# Redesigning a minibinder for a Solirubrobacter anti-sigma factor antagonist

The target is an anti-sigma factor antagonist from Solirubrobacter.

Target sequence: MTPGLEVHVTREAGVATARVVGEVDLLTSVALNRELEIVLEGEPDWLRLDLREVIFMDTSGVAVLIKARRRALEAGCRFSVKSASPAIQRLLEITGLASLLGE

Starting minibinder: PPLSNEEKIEEDEELIEVLFDSLIDNLQLIRMIFKSIKNNKNPDKLREDIKLFIRFIKRAIEVFIALIKVIIRYLRRKSQ

Computed backbone of the complex, before any changes:
Amino acid sequence: MTPGLEVHVTREAGVATARVVGEVDLLTSVALNRELEIVLEGEPDWLRLDLREVIFMDTSGVAVLIKARRRALEAGCRFSVKSASPAIQRLLEITGLASLLGE
Amino acid sequence: PPLSNEEKIEEDEELIEVLFDSLIDNLQLIRMIFKSIKNNKNPDKLREDIKLFIRFIKRAIEVFIALIKVIIRYLRRKSQ
Repeated sequence: MTPGLEVHVTREAGVATARVVGEVDLLTSVALNRELEIVLEGEPDWLRLDLREVIFMDTSGVAVLIKARRRALEAGCRFSVKSASPAIQRLLEITGLASLLGE
Repeated sequence: PPLSNEEKIEEDEELIEVLFDSLIDNLQLIRMIFKSIKNNKNPDKLREDIKLFIRFIKRAIEVFIALIKVIIRYLRRKSQ
């Protein structure tokens, strides 16, 4: 685990939920990318991110989400953001990732 | 084992490229946020956009300072 970021994955009935806690920056985004790749290797039907406890995400974090979206599409896996703070919601909307927002 | 001087130089070169790309990405995002601020009619969204704008300006400054520090370190090592 990289200091400053925690990722907690739960799996139930083909749905993998990854709860992310902390800040996503250049260093911690490497760990986030790794964790999401591991989850997608398990071939869930649906990968849901819970970003409610993400206090900041920079451009490296946005890049990880874009990459995860592409990889999920290739795997036939639904990918969405379950919840996020208002700031993160705006960031996703501004960067063209509004379609991920939802349950 | 400890890195050789040549290996440290190579690490600095890689880090410079990463930080430069990060700076460019941050500047592009700042511009996108500014466009959102210009066009925004919703007060709640505008408030969040302004907060993001300021936060990412700070982030870009942090990345720029880090880039300068690594460049200086690289040049010192290269001259050794």

Every structure and outcome here comes from computation, and none has been measured.

## 1. I33K

With I33K, the mutant comes out far behind the starting design, our first reference, in the prediction. Binder Ile33 rests against target Ile94, whereas the lysine version finds no reliable binding position. Placing a charge against that hydrophobic side chain is probably costly.

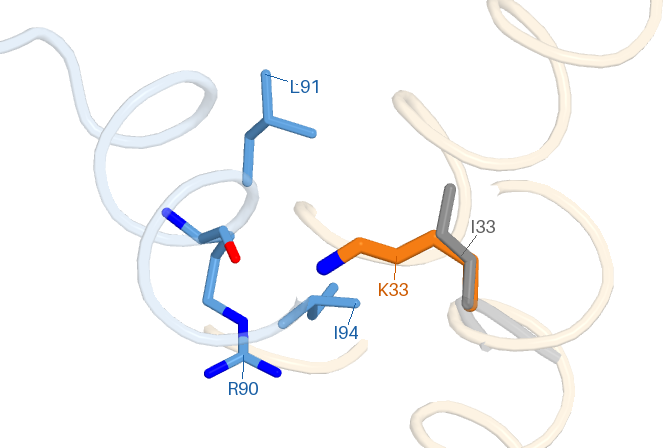
I33K laid onto the reference pose, with the old side chain in gray, the new one in orange and target Arg90, Leu91 and Ile94 in blue. Each close-up shows one of several predicted models, with close polar atoms joined by dashes; the discussion ignores those that don't recur across predictions.

## 2. R59G

R59G also falls far behind in the prediction. Binder Arg59 lies against target Asp58 and forms a salt bridge with it. Glycine has no side chain to do either and can weaken a helix, which may explain why the modelled complex becomes uncertain.

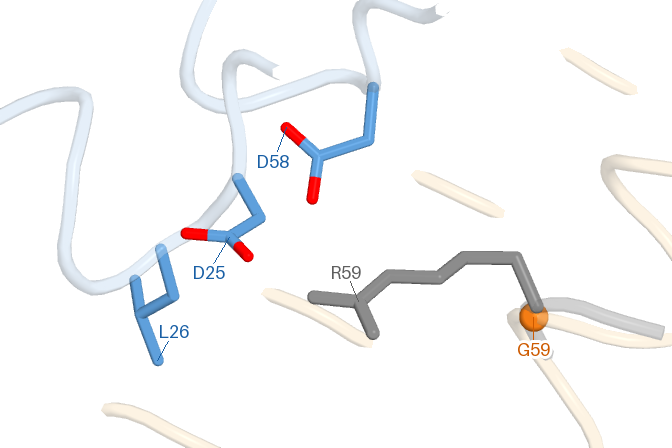
R59G near target Asp25, Leu26 and Asp58.

## 3. E48L

The prediction puts E48L ahead, making it the new reference. Binder Leu48 touches target Pro86 and Arg90, just as the glutamate does. With the partners unchanged, the likely gain is chemical: leucine better suits the proline ring and the hydrocarbon stem of the arginine.

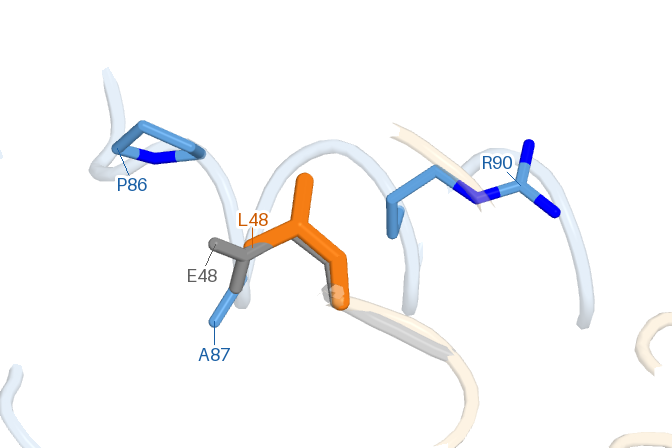
E48L beside target Pro86, Ala87 and Arg90.

## 4. M32Q and R55I

Together, M32Q and R55I come out behind in the prediction. Binder Met32 sits against target Ile94, which the more polar glutamine only grazes. Binder Ile55 keeps the arginine's contact with target Phe56, and binder Asp49 settles against target Arg90. Thinner coverage of Ile94 is a plausible cause, but either replacement could be responsible.

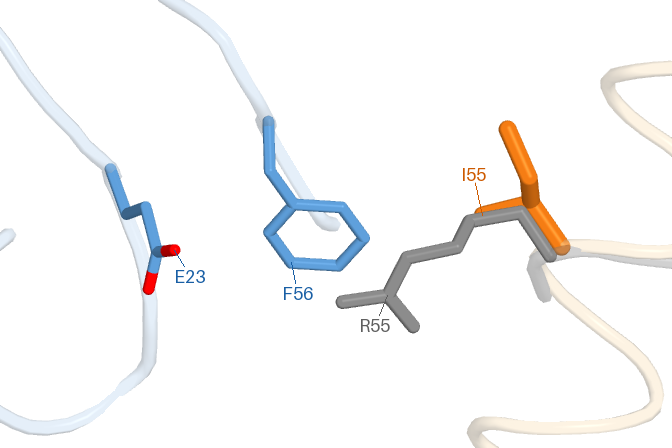
R55I with target Glu23 and Phe56.

## 5. L29Y and R55K

The mutant carrying L29Y and R55K lands far behind in the prediction. Binder Leu29 contacts target Thr59 and Leu91; tyrosine keeps Thr59 but trades Leu91 for Val62 and Thr95. Binder Met32 also loses target Ile94. Binder Lys55 stays on target Phe56 and adds a hydrogen bond to the backbone of target Ile55. The bulky ring may disturb the hydrophobic fit, though the lysine cannot be ruled out.

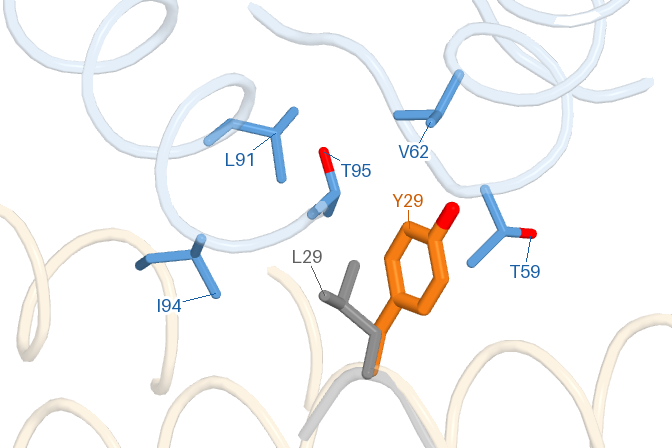
L29Y among target Thr59, Val62, Leu91, Ile94 and Thr95.

## 6. R55S

R55S trails the reference in the prediction. Binder Arg55 leans on target Phe56, while the much shorter serine scarcely reaches it. Covering that aromatic ring appears to be worth something.

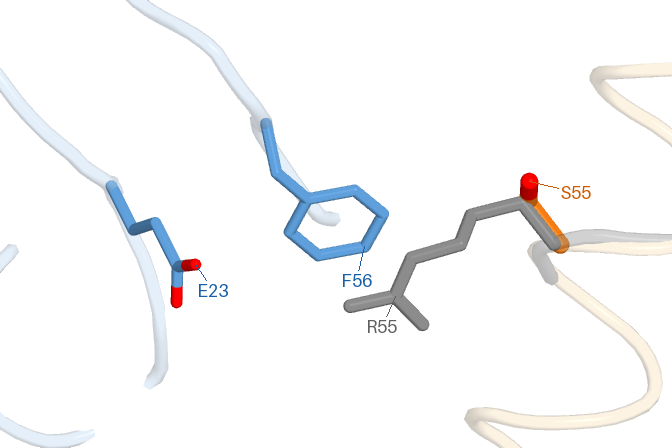
R55S with target Glu23 and Phe56.

## 7. R59S and L75K

Combining R59S with L75K leaves the mutant far behind in the prediction. Binder Ser59 gives up the arginine's contacts with target Phe56 and Asp58, including the salt bridge. Binder position 75 has no lasting target contact as leucine or lysine. The echo of R59G suggests that position 59 needs reach, although L75K could also affect the binder's fold.

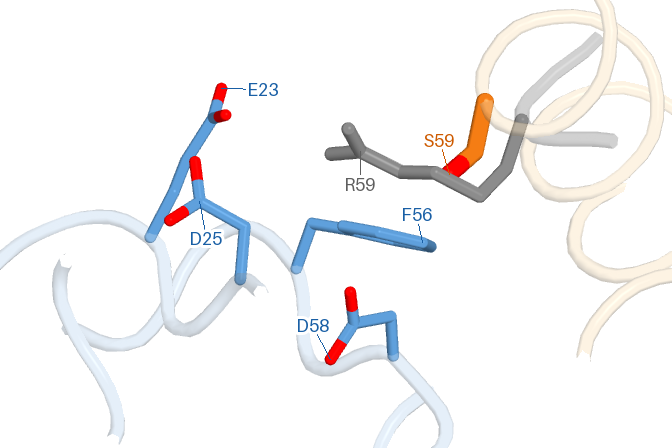
R59S near target Glu23, Asp25, Phe56 and Asp58.

## 8. L52F

On its own, L52F drops far behind in the prediction. Binder Leu52 nestles against target Arg90 and Leu91, but with phenylalanine the binder cannot be placed with confidence. Both side chains are hydrophobic, so the problem is probably the ring's size and shape.

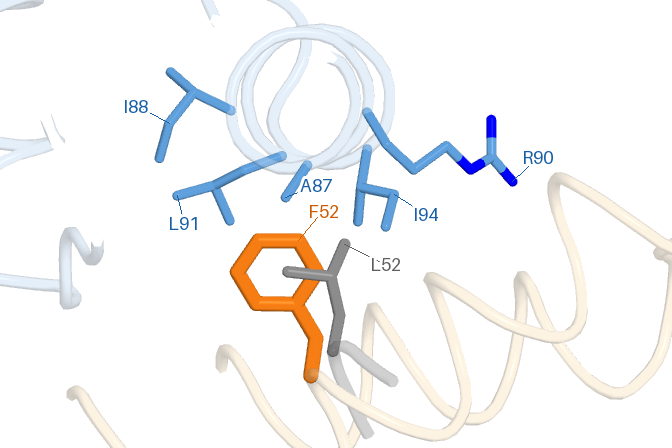
L52F among target Ala87, Ile88, Arg90, Leu91 and Ile94.

## 9. S36L and V63L

S36L with V63L comes out ahead in the prediction, and both are carried into the reference. Binder Leu36 gives up the serine's hydrogen bond to target Arg90 but offers target Ile94 a larger nonpolar partner. Binder position 63 has no consistent target contact before or after.

Elsewhere, binder Lys45 gains a salt bridge with target Glu93, while binder Leu29 and Leu52 lose touch with target Leu91. A better match to Ile94 could explain the gain, but V63L may help within the binder.

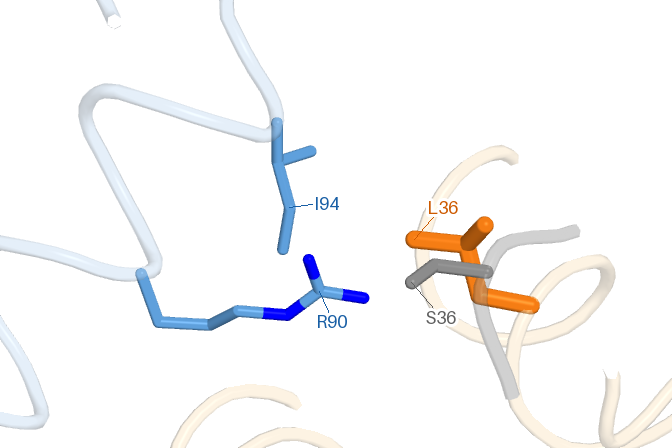
S36L beside target Arg90 and Ile94.

## 10. D25Y and L29K

The prediction places D25Y plus L29K far behind. In the reference, binder Asp25 and Leu29 both touch target Thr59; the mutant has no dependable pose. Extra bulk at 25 or a charge near the target's hydrophobic residues could each be the cause.

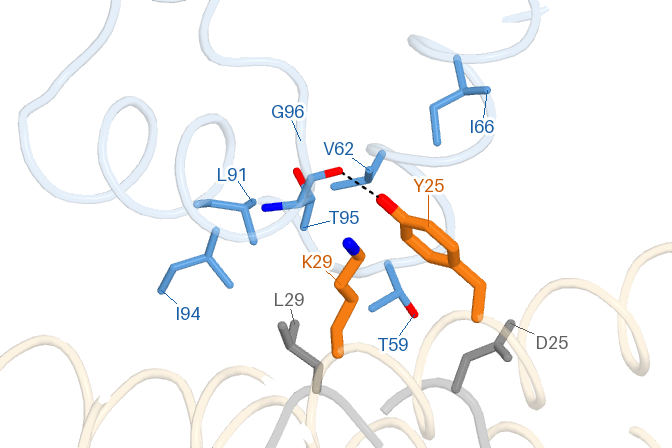
L29K and D25Y with target Thr59, Val62, Ile66, Leu91, Ile94, Thr95 and Gly96.

## 11. L52R

L52R ends up far behind in the prediction. Binder Leu52 lies against target Arg90, and swapping it for arginine leaves the complex without a convincing arrangement. Charge repulsion may contribute. Taken with L52F, the result suggests a snug site that suits a compact aliphatic side chain.

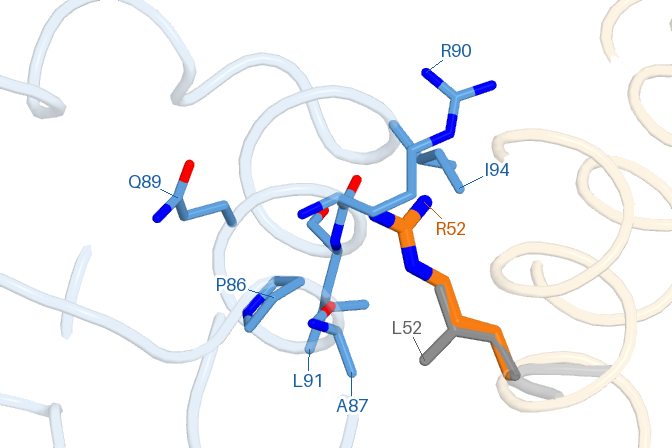
L52R laid onto the reference pose, near target Pro86, Ala87, Gln89, Arg90, Leu91 and Ile94.

## 12. D25N and K45N

D25N and K45N together come out level in the prediction, so the reference stays. Binder Asn25 touches target Thr59 as the aspartate does. Binder Asn45 remains against target Arg90, shedding both the lysine's like-charge encounter with it and the salt bridge to target Glu93. Those effects may cancel. Binder Asn26 also settles against target Thr59 and binder Leu52 regains target Leu91, without a net predicted benefit.

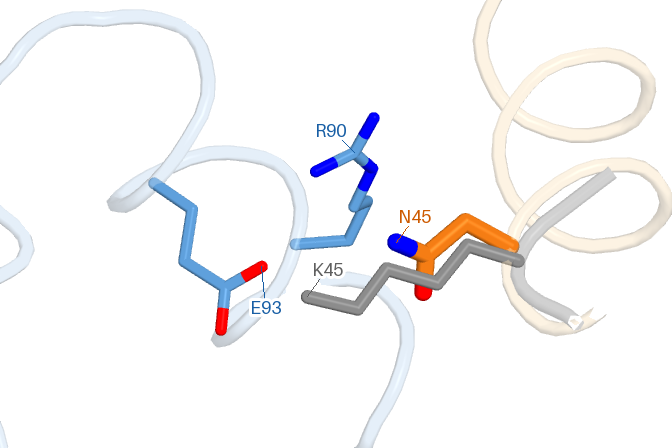
K45N beside target Arg90 and Glu93.

## 13. K45N and A66F

Paired with A66F, K45N again ties in the prediction, and neither is kept. Binder Asn45 makes the same electrostatic trade, and binder Leu52 again recovers target Leu91. Binder position 66 makes no regular target contact as alanine or phenylalanine. The lysine's charge looks dispensable.

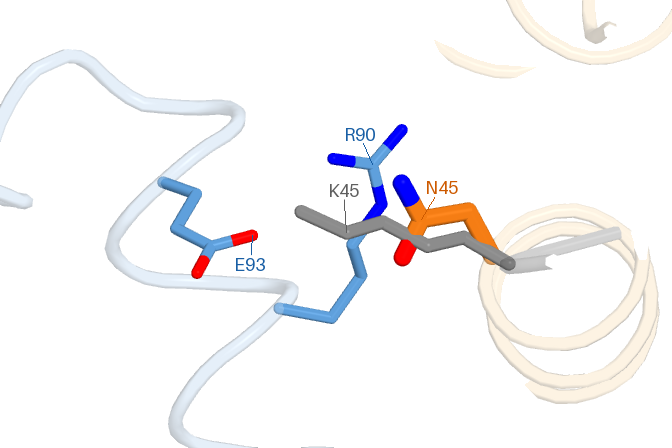
K45N with target Arg90 and Glu93.

## 14. L29M and R59Y

L29M and R59Y move the mutant ahead in the prediction, and it becomes the reference. Where binder Leu29 touches only target Thr59, the flexible methionine also reaches Leu91 and Thr95. Binder Tyr59 keeps the arginine's contacts with target Phe56 and Asp58 and extends to target Asp25. In place of the salt bridge, it hydrogen-bonds to Asp58 and to the backbone of target Leu26.

Binder Asn26 now lies against target Thr59 and hydrogen-bonds to its backbone. Binder Leu52 regains target Leu91, while binder Lys45 loses its bridge to target Glu93. Both replacements broaden the interface, so neither can claim the credit alone. Position 59 seems to need reach and hydrogen bonding more than charge.

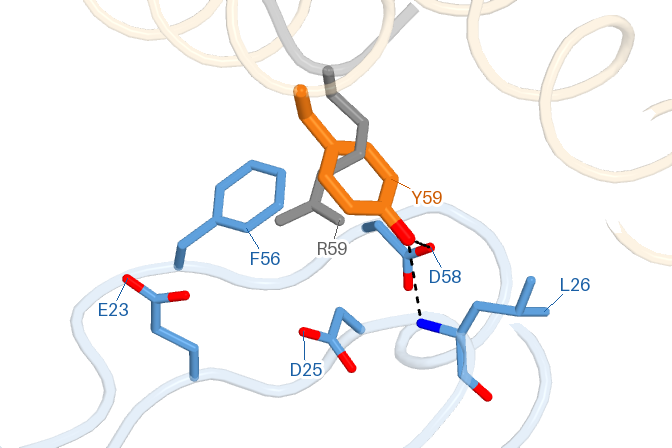
R59Y among target Glu23, Asp25, Leu26, Phe56 and Asp58.

## 15. K51R

K51R neither gains nor loses ground in the prediction and is not adopted. Binder Lys51 only brushes target Ala87, and arginine holds no persistent contact. This conservative replacement at the rim probably has little to act on.

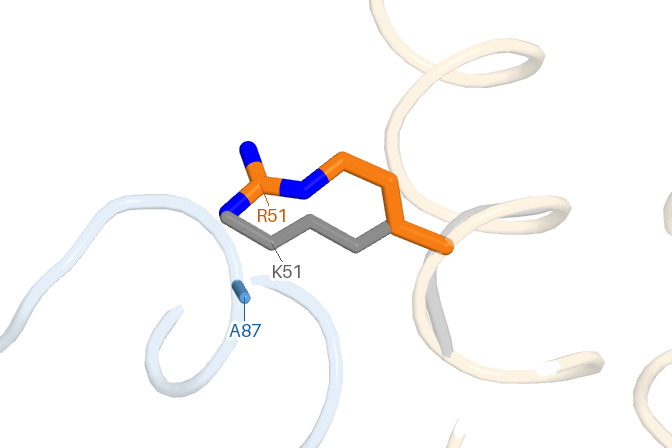
K51R near target Ala87.

## 16. L19A and D49N

With L19A and D49N, the prediction is about even, leaving the reference in place. Binder position 19 just skims target Leu26 either way. Binder Asn49 turns the aspartate's salt bridge with target Arg90 into a hydrogen bond, and binder Asn26 adds a hydrogen bond to target Asp58. A neutral polar partner for Arg90 appears adequate here.

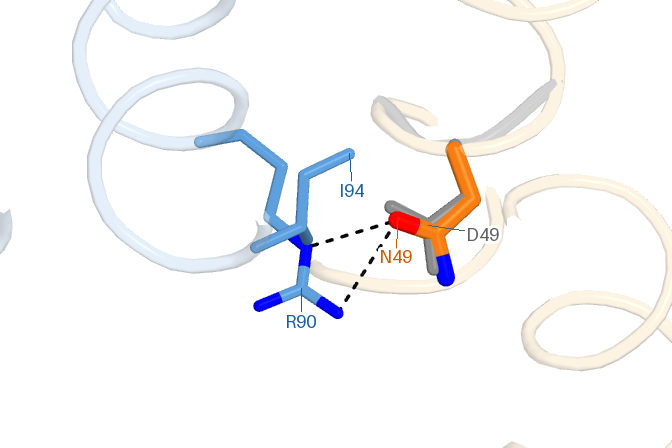
D49N with target Arg90 and Ile94.

## What this target wants

The best design is mutant 14, which carries L29M, S36L, E48L, R59Y and V63L. It comes out far ahead of the starting design in the prediction, with a confidently modelled interface.

Final sequence: PPLSNEEKIEEDEELIEVLFDSLIDNLQMIRMIFKLIKNNKNPDKLRLDIKLFIRFIKYAIELFIALIKVIIRYLRRKSQ

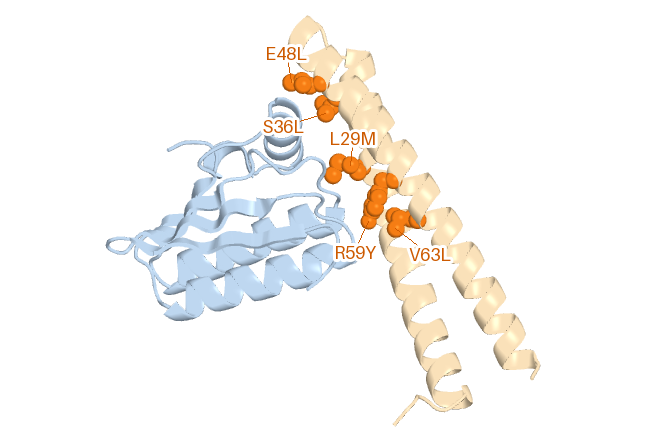
The final complex, with the target in pale blue, the binder in pale orange and side chains that differ from the start as orange spheres.

Along the target's helical patch from Pro86 to Thr95, the predictions favor nonpolar, nonaromatic side chains. Binder Leu48 covers Pro86 and Arg90, Leu52 fits against Ala87, Arg90 and Leu91, Met29 reaches Leu91 and Thr95, and Met32 and Leu36 cover Ile94. Binder position 33 is best left hydrophobic too, although Ile33 is not among the final contacts.

At the target's loops, the predictions favor long side chains with polar ends. Binder Tyr59 spans target Asp25, Phe56 and Asp58, and binder Arg55 covers target Phe56 while forming a salt bridge with Glu23. Alongside them, binder Phe56 meets target Phe56, Asp58 and Leu91, and binder Val18 and Ser22 touch target Leu26. Binder Asn26 hydrogen-bonds to target Thr59, and binder position 49 supplies an acidic or neutral polar partner for Arg90.

The predictions argue against lysine at binder position 33, phenylalanine or arginine at 52, and very short side chains at 55 or 59. Tyrosine and lysine at 29 are also suspect, though each appears only alongside another replacement. Positions 19, 45 and 51 look more forgiving.